A tryptophan on a helix of gamma-glutamylcyclotransferase from Thermoactinomyces offers its broad indole ring to a binder, in a site that also includes charged side chains and several loops. Here a 93-residue helical minibinder is mutated against that site, and each mutant is compared with the current lead, the best design so far. The structures and outcomes are all model predictions, untested in the laboratory.

Target sequence: MKSKDEMTKIPVFVYGTLRSGLENYKRILQNKTASEIPAAMKGKMYSVNTELSYPCVIEGEDTIQGELMVIKEEYYWDVLKDLDWLEDYQEDDEEGSLYLRRLREVNLQNGEKAIAWVYLWNRGVSEDLYVKSGDWKRYIHQSKRDPDKS

Starting binder: GRTLLEIAAALYKVLAQYAYENDVEFDLNFQQLAKKLIRLIADIKSGKFDLEEFVETVEEMIERFNIDEDEEVYEEIQELLEELKERYEEENQ

Predicted structure:
Amino acid sequence: MKSKDEMTKIPVFVYGTLRSGLENYKRILQNKTASEIPAAMKGKMYSVNTELSYPCVIEGEDTIQGELMVIKEEYYWDVLKDLDWLEDYQEDDEEGSLYLRRLREVNLQNGEKAIAWVYLWNRGVSEDLYVKSGDWKRYIHQSKRDPDKS
Amino acid sequence: GRTLLEIAAALYKVLAQYAYENDVEFDLNFQQLAKKLIRLIADIKSGKFDLEEFVETVEEMIERFNIDEDEEVYEEIQELLEELKERYEEENQ
């Protein structure tokens, strides 16, 4: 088996709080990416709950908006470790994990395709929390509006 | 009485609401703790609930949120934790 230094370093597709301009991008990814490319993948997006704002994605046919994050070589394993920890991905106990890290094909804004790591939800969802647009940035922007509720 | 699931979900909601109302920063540690609670609650349906880990996670959130012992929400959380422990013992006897 190749050492970690010799393994292909696969980029990460982010669709939630790690997208550029959001809270976790600054905490984990800022200054650690070689490129950040608008991209999309097939899936179905939900908010996890109404109290704490973050998304999840399961298998589906909707278009999920996000970015492909190409991690700088010197940070790759540290970033992947931080993401696995944040998403509760337990490589040695996938059934016990909250999110699963999986390879998926994504479509880049320039029309090209790429294979990326993505964190997919490994629990049930509530249909009341379905994010129809598949776009977390749009969703949280609309949720922060304070229209008169009647 | 309430089920184990209902009590655990109520604890999560009380903590989440407190964090929202008091502008608690949603930093990486908070996010990880919240995800841990969500996982533990989901595991109740499969019979795999780890009471000790759930209680420890709630107590760490209380500390990180700086919830004072004299706040009404602190008493509410403690009452829910006691109810959770009692229900757990009933279901596992």
């Amino acid at each position: 088996m190749k050492s970690k230094d010799e393994m292909t370093k696969i980029p990460v597709f982010v669709y939630g709080t790690l997208r550029s301009g959001l809270e976790n991008y600054k905490r984990i990814l800022q200054n650690k990416t070689a490129s950040e490319i608008p991209a999309a993948m097939k899936g179905k997006m939900y908010s996890v709950n109404t109290e704490l704002s973050y998304p999840c994605v399961i298998e589906g046919e909707d278009t999920i908006q996000g970015e492909l994050m190409v991690i700088k070589e010197e940070y790759y394993w540290d970033v992947l470790k931080d993401l696995d920890w944040l998403e509760d991905y337990q490589e040695d106990d996938e059934e016990g994990s909250l999110y699963l890290r999986r390879l998926r094909e994504v479509n880049l804004q320039n029309g090209e395709k790429a294979i990326a790591w993505v964190y997919l939800w490994n629990r049930g969802v509530s249909e009341d929390l379905y994010v129809k647009s598949g776009d977390w940035k749009r969703y949280i922007h609309q949720s922060k509006r304070d229209p008169d509720k009647s | 009485g309430r089920t184990l699931l209902e009590i655990a979900a109520a604890l999560y909601k009380v903590l989440a609401q407190y964090a929202y109302e008091n502008d608690v920063e949603f930093d990486l540690n908070f996010q990880q703790l919240a995800k841990k609670l969500i996982r533990l609650i989901a595991d109740i349906k499969s019979g795999k609930f780890d009471l000790e880990e759930f209680v420890e996670t709630v107590e760490e959130m209380i500390e990180r949120f700086n919830i004072d012992e004299d706040e009404e929400v602190y008493e509410e959380i403690q009452e829910l934790l006691e109810e959770l422990k009692e229900r757990y013992e009933e279901e596992n006897q």

What happens when Y12F+Q31L+I38A alters the binder's first two helices? Predicted affinity falls sharply. In the starting design, Tyr12 and Gln31 hydrogen-bond to target Asn49 and Asn24, respectively, while Ile38 rests against target Tyr54 and Trp121. The mutant cannot be placed reliably, and the three mutations cannot be judged separately.

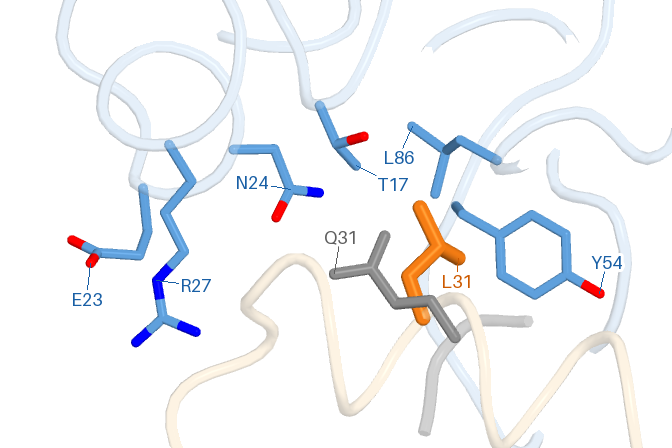
Q31L near target Asn24, Tyr54 and Leu86, with the old side chain gray, the new one orange and target residues blue. Each close-up shows one of several predicted models, with close polar atoms joined by dashes; the description keeps to bonds found in a majority of the models.

How does Y20K+F26L+E71P fare? Predicted affinity rises greatly, making this the current lead. In helix 1, Lys20 hydrogen-bonds to the backbone of target Glu51, where Tyr20 had no lasting contact. Loop residue 26 trades target Leu52 and Tyr54 for Glu23, keeping its backbone bond to target Arg27. Position 71, in helix 4, makes no steady contact either way. No single mutation can claim the gain.

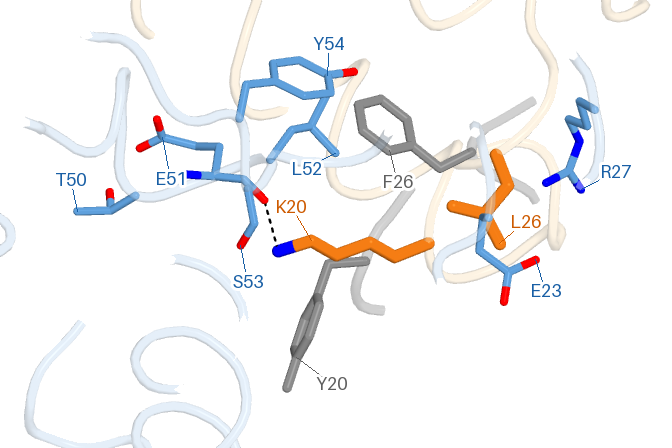
F26L and Y20K with target Glu23, Arg27, Glu51, Leu52 and Tyr54.

What does K20H do on its own? It is expected to hurt badly. The bond to the backbone of target Glu51 disappears, and His20 finds no replacement. Lysine's long, positively charged side chain probably reaches this acidic spot better than a compact ring.

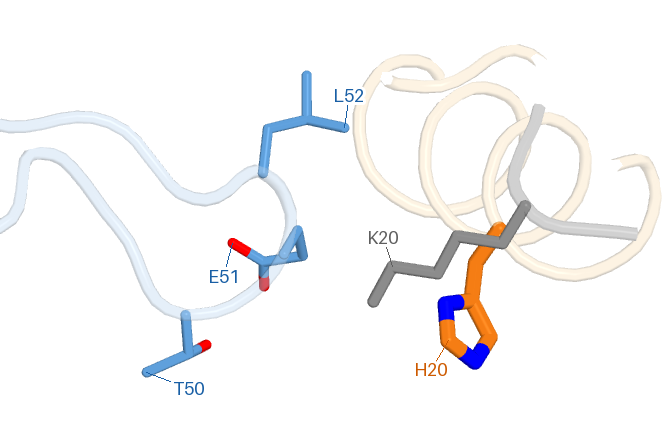
K20H beside target Thr50, Glu51 and Leu52.

And Q32M, in helix 2? Predicted affinity is far lower, with no dependable binding arrangement. Gln32 lies against target Trp85 and, in the starting design, hydrogen-bonds to its backbone. Methionine has similar length but no side-chain donor, which may explain the loss.

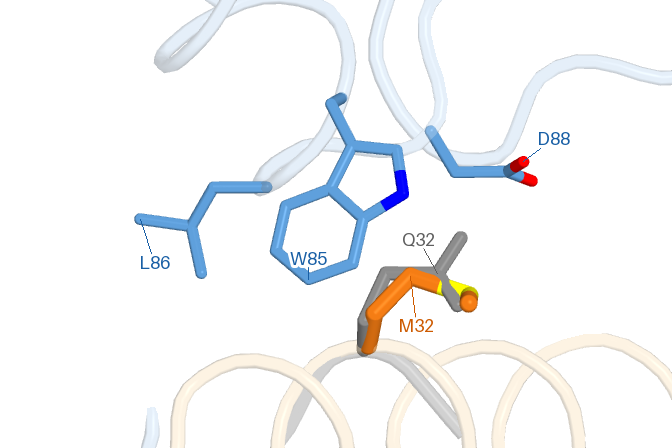
Q32M near target Trp85, Leu86 and Asp88.

What about Y12F by itself? Predicted affinity increases, and this mutant becomes the current lead. Without the hydroxyl, the ring gives up its hydrogen bond to target Asn49 but stays against target Glu51 and Leu52. That bond may not have repaid the cost of stripping water from the hydroxyl. The first mutant's decline therefore more likely involves Q31L or I38A.

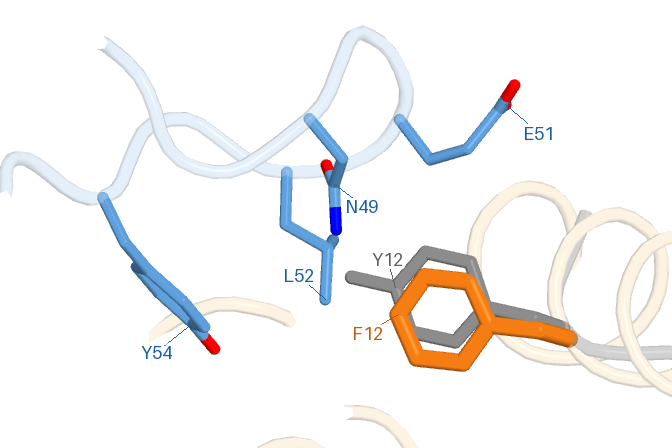
Y12F with target Asn49, Glu51 and Leu52.

Where does F12Y+A16G+D43E lead? Predicted affinity decreases steeply, and the model settles on no trustworthy complex. The mutations undo the last gain, remove a methyl group touching target Leu52, and lengthen the helix 2 residue that forms a salt bridge with target Arg123. Glycine may also loosen helix 1, though the causes are entangled.

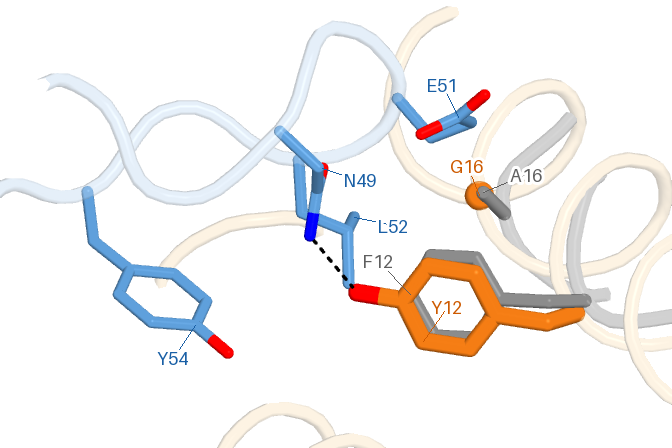
F12Y and A16G near target Asn49, Glu51, Leu52 and Tyr54.

What follows from F12M+F30I+D43N? Predicted affinity is much lower. Met12 only grazes target Asn49 and Leu52, while Ile30 in helix 2 loses the hold Phe30 had on that leucine. Asn43 reduces the salt bridge with target Arg123 to a hydrogen bond. Losing two aromatic rings around one leucine plausibly contributes.

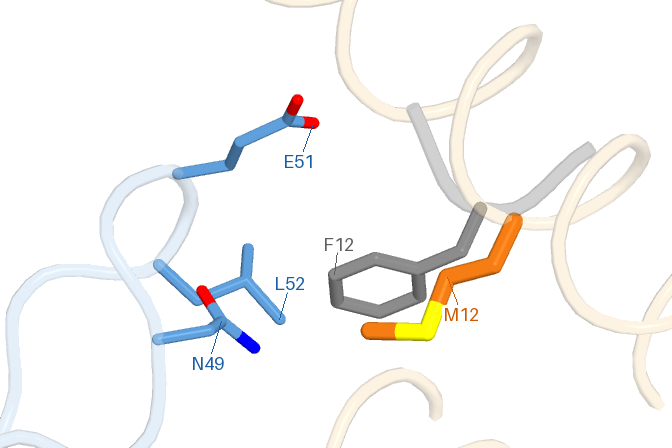
F12M near target Asn49, Glu51 and Leu52.

Does K36R, in helix 2, make a difference? Predicted affinity is essentially unchanged, so the current lead stays. Lys36 merely brushes target Asp88, and Arg36 has no consistent partner, suggesting a peripheral position.

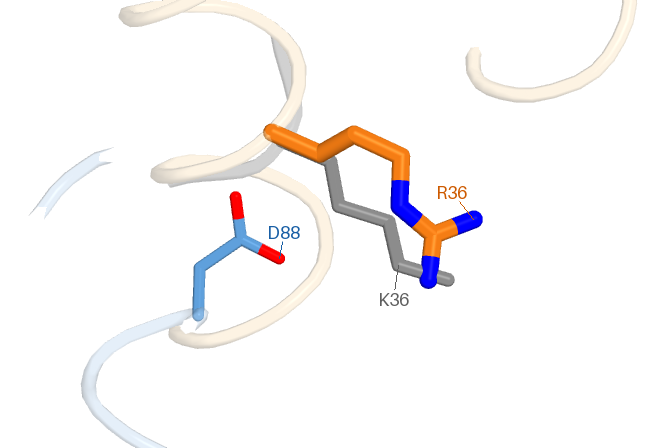
K36R near target Asp88.

How about K13Y+Q32H+I38M? Predicted affinity holds about level, and the mutations are not kept. Tyr13 in helix 1 has less contact with target Glu51 than lysine had, while Met38 adds target Leu98 to its neighbors Val48 and Tyr54. His32 preserves the bond to the backbone of target Trp85 and adds another to that residue. Gains and losses may cancel.

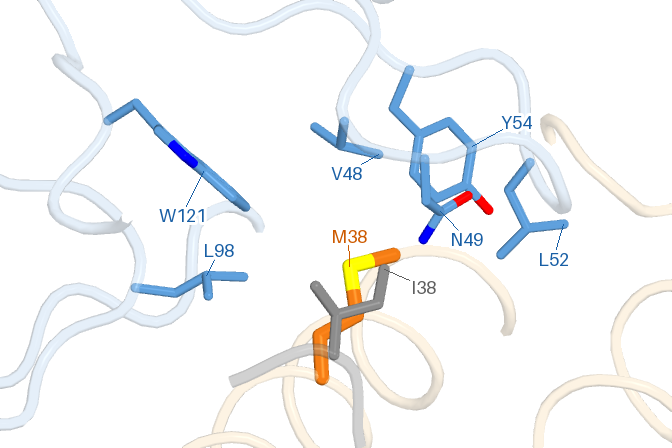
I38M among target Val48, Tyr54, Leu98 and Trp121.

What is the effect of Q32T? Predicted affinity falls a long way. Thr32 touches target Trp85 and Leu86 but loses the backbone hydrogen bond. Polarity alone seems insufficient: the donor needs the reach that glutamine and histidine have.

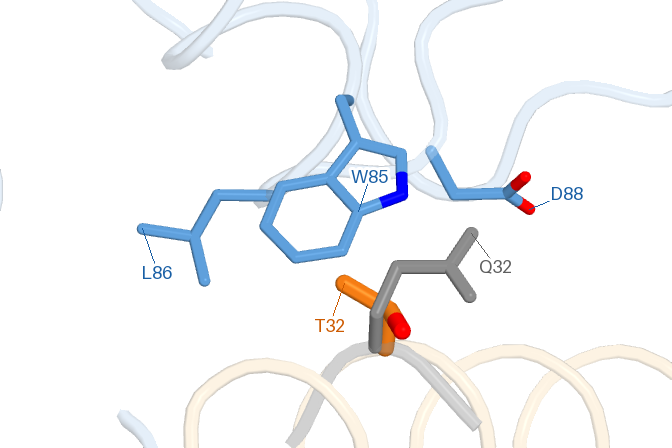
Q32T near target Trp85, Leu86 and Asp88.

What comes of E25D+Q32L+R39H? The combination is expected to hurt considerably. Loop residue 25 exchanges contact with target Leu52 for a backbone bond to target Tyr54. Leu32 touches target Trp85 without hydrogen-bonding to it. In helix 2, His39 bonds to target Arg123 but forfeits arginine's salt bridge with target Asp88 and its bond to the backbone of target Gly96. Any of these could contribute.

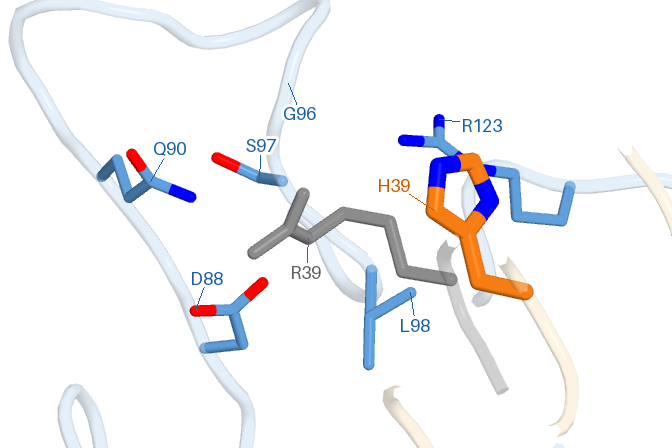
R39H with target Asp88, Gly96, Leu98 and Arg123.

How does A16R play out in helix 1? Predicted affinity decreases sharply, and the binder's position becomes uncertain. Ala16 sits against target Leu52, probably leaving too little room for arginine, despite the opposite charge on nearby target Glu51.

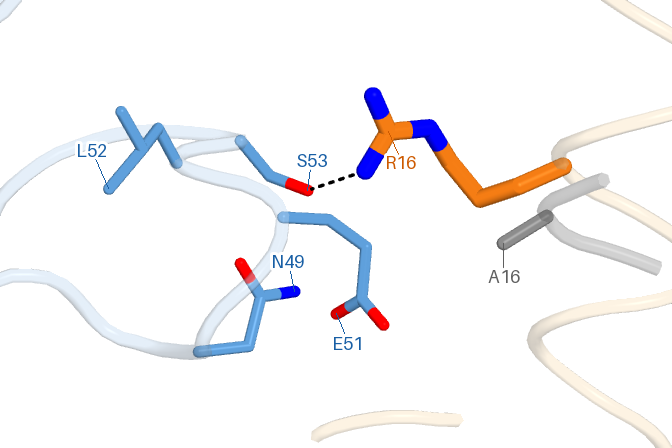
A16R near target Glu51, Leu52 and Ser53.

What does T57V do in helix 3? Predicted affinity is higher, and the current lead now carries Val57. Neither residue steadily touches the target, so contacts do not explain the gain. Replacing a hydroxyl with a methyl group might improve the binder's own packing.

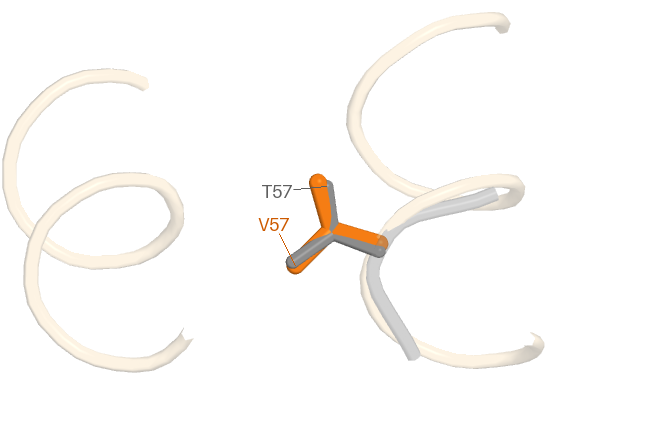
T57V, with no target residue close enough to be drawn.

What happens with K35D in helix 2? Predicted affinity falls heavily, with no convincing model of the complex. Lys35 runs along target Tyr54 and Leu98, bonds to the backbone of target Leu86 and pairs with target Glu87. Aspartate is probably too short for these contacts and would face a like charge.

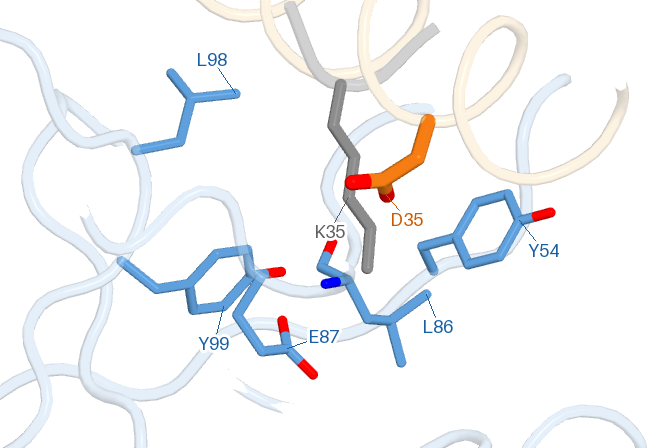
K35D among target Tyr54, Leu86, Glu87 and Leu98.

And F30L alone? Predicted affinity is far lower. Leu30 loses touch with target Leu52, as Ile30 did, and binder Lys20 and Glu25 also lose their contacts with that target loop. Hydrophobicity apparently needs the reach of the aromatic ring here.

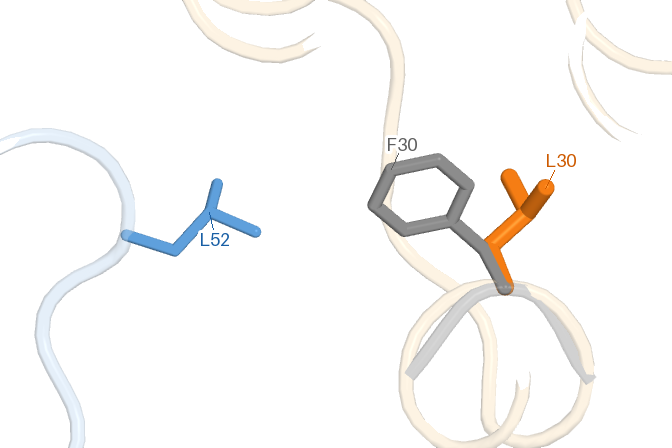
F30L beside target Leu52.

How does K20E+R39Q+K48F turn out? Predicted affinity decreases greatly, and no reliable placement emerges. Three positive charges go: Lys20 by target Glu51, Arg39 by target Asp88, and loop residue Lys48, which forms a salt bridge with target Glu95. Poorer charge matching is a likely cause, though the individual shares are unknown.

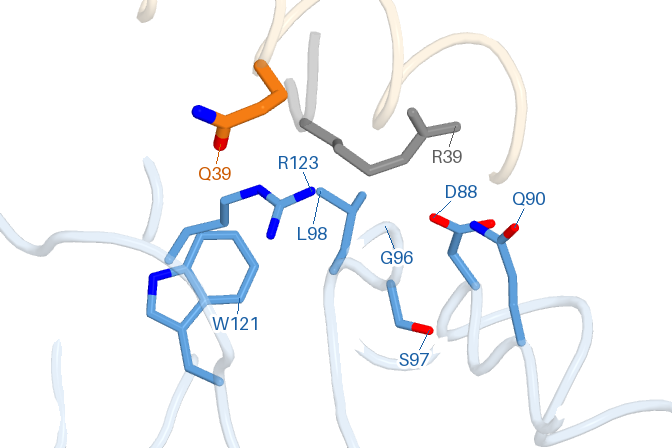
R39Q near target Asp88, Gly96, Leu98 and Arg123.

What does A42H bring to helix 2? Predicted affinity hardly moves, and the mutation is not retained. His42 keeps alanine's contact with target Arg123 and adds target Trp121. There seems to be room here, but little reward for filling it.

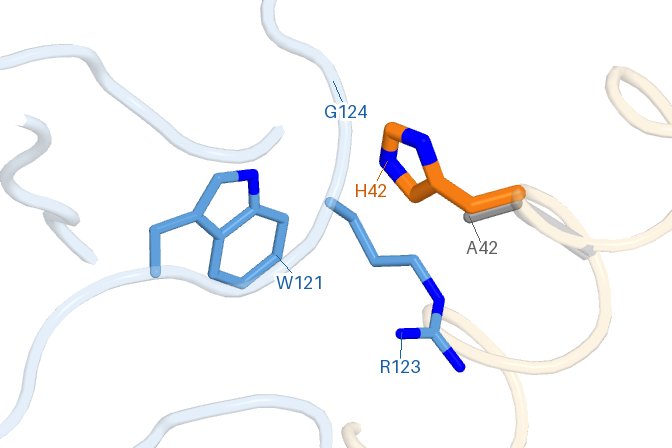
A42H with target Trp121, Arg123 and Gly124.

The best design overall carries Y12F+Y20K+F26L+T57V+E71P. Its predicted affinity is far higher than that of the starting binder, and its interface is modelled with confidence.

Final binder: GRTLLEIAAALFKVLAQYAKENDVELDLNFQQLAKKLIRLIADIKSGKFDLEEFVEVVEEMIERFNIDEDPEVYEEIQELLEELKERYEEENQ

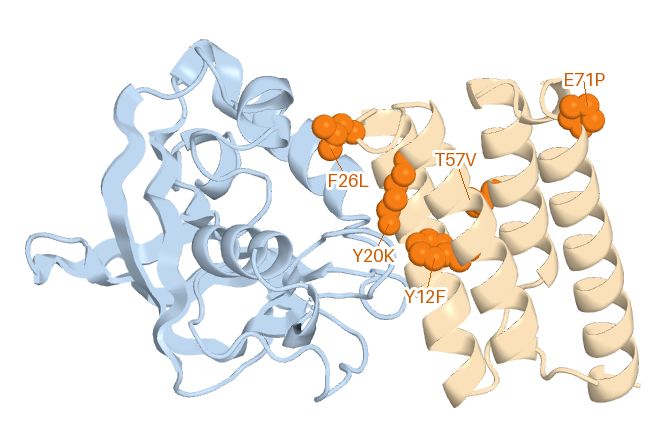
The final complex, with the target pale blue, the binder pale orange and side chains that differ from the start as orange spheres.

The predictions favor a binder that surrounds target Leu52 with phenylalanines at positions 12 and 30 and a small alanine at 16. At position 32, they favor a donor long enough to reach the backbone of target Trp85: glutamine, or possibly histidine. Long, positive side chains suit the acidic parts of the site, most clearly Lys20 by target Glu51 and Lys35 by target Glu87. Binder Arg39, Lys48 and Asp43 add salt bridges, and Gln31 and Ile38 add polar and hydrophobic contacts, although none was varied alone. Positions 36 and 42 appear more permissive, and valine is preferred to threonine at 57, away from the interface.

The same predictions argue against bulk at 16, smaller aliphatic residues at 30, short or nonpolar side chains at 32, histidine at 20 and negative charge at 35.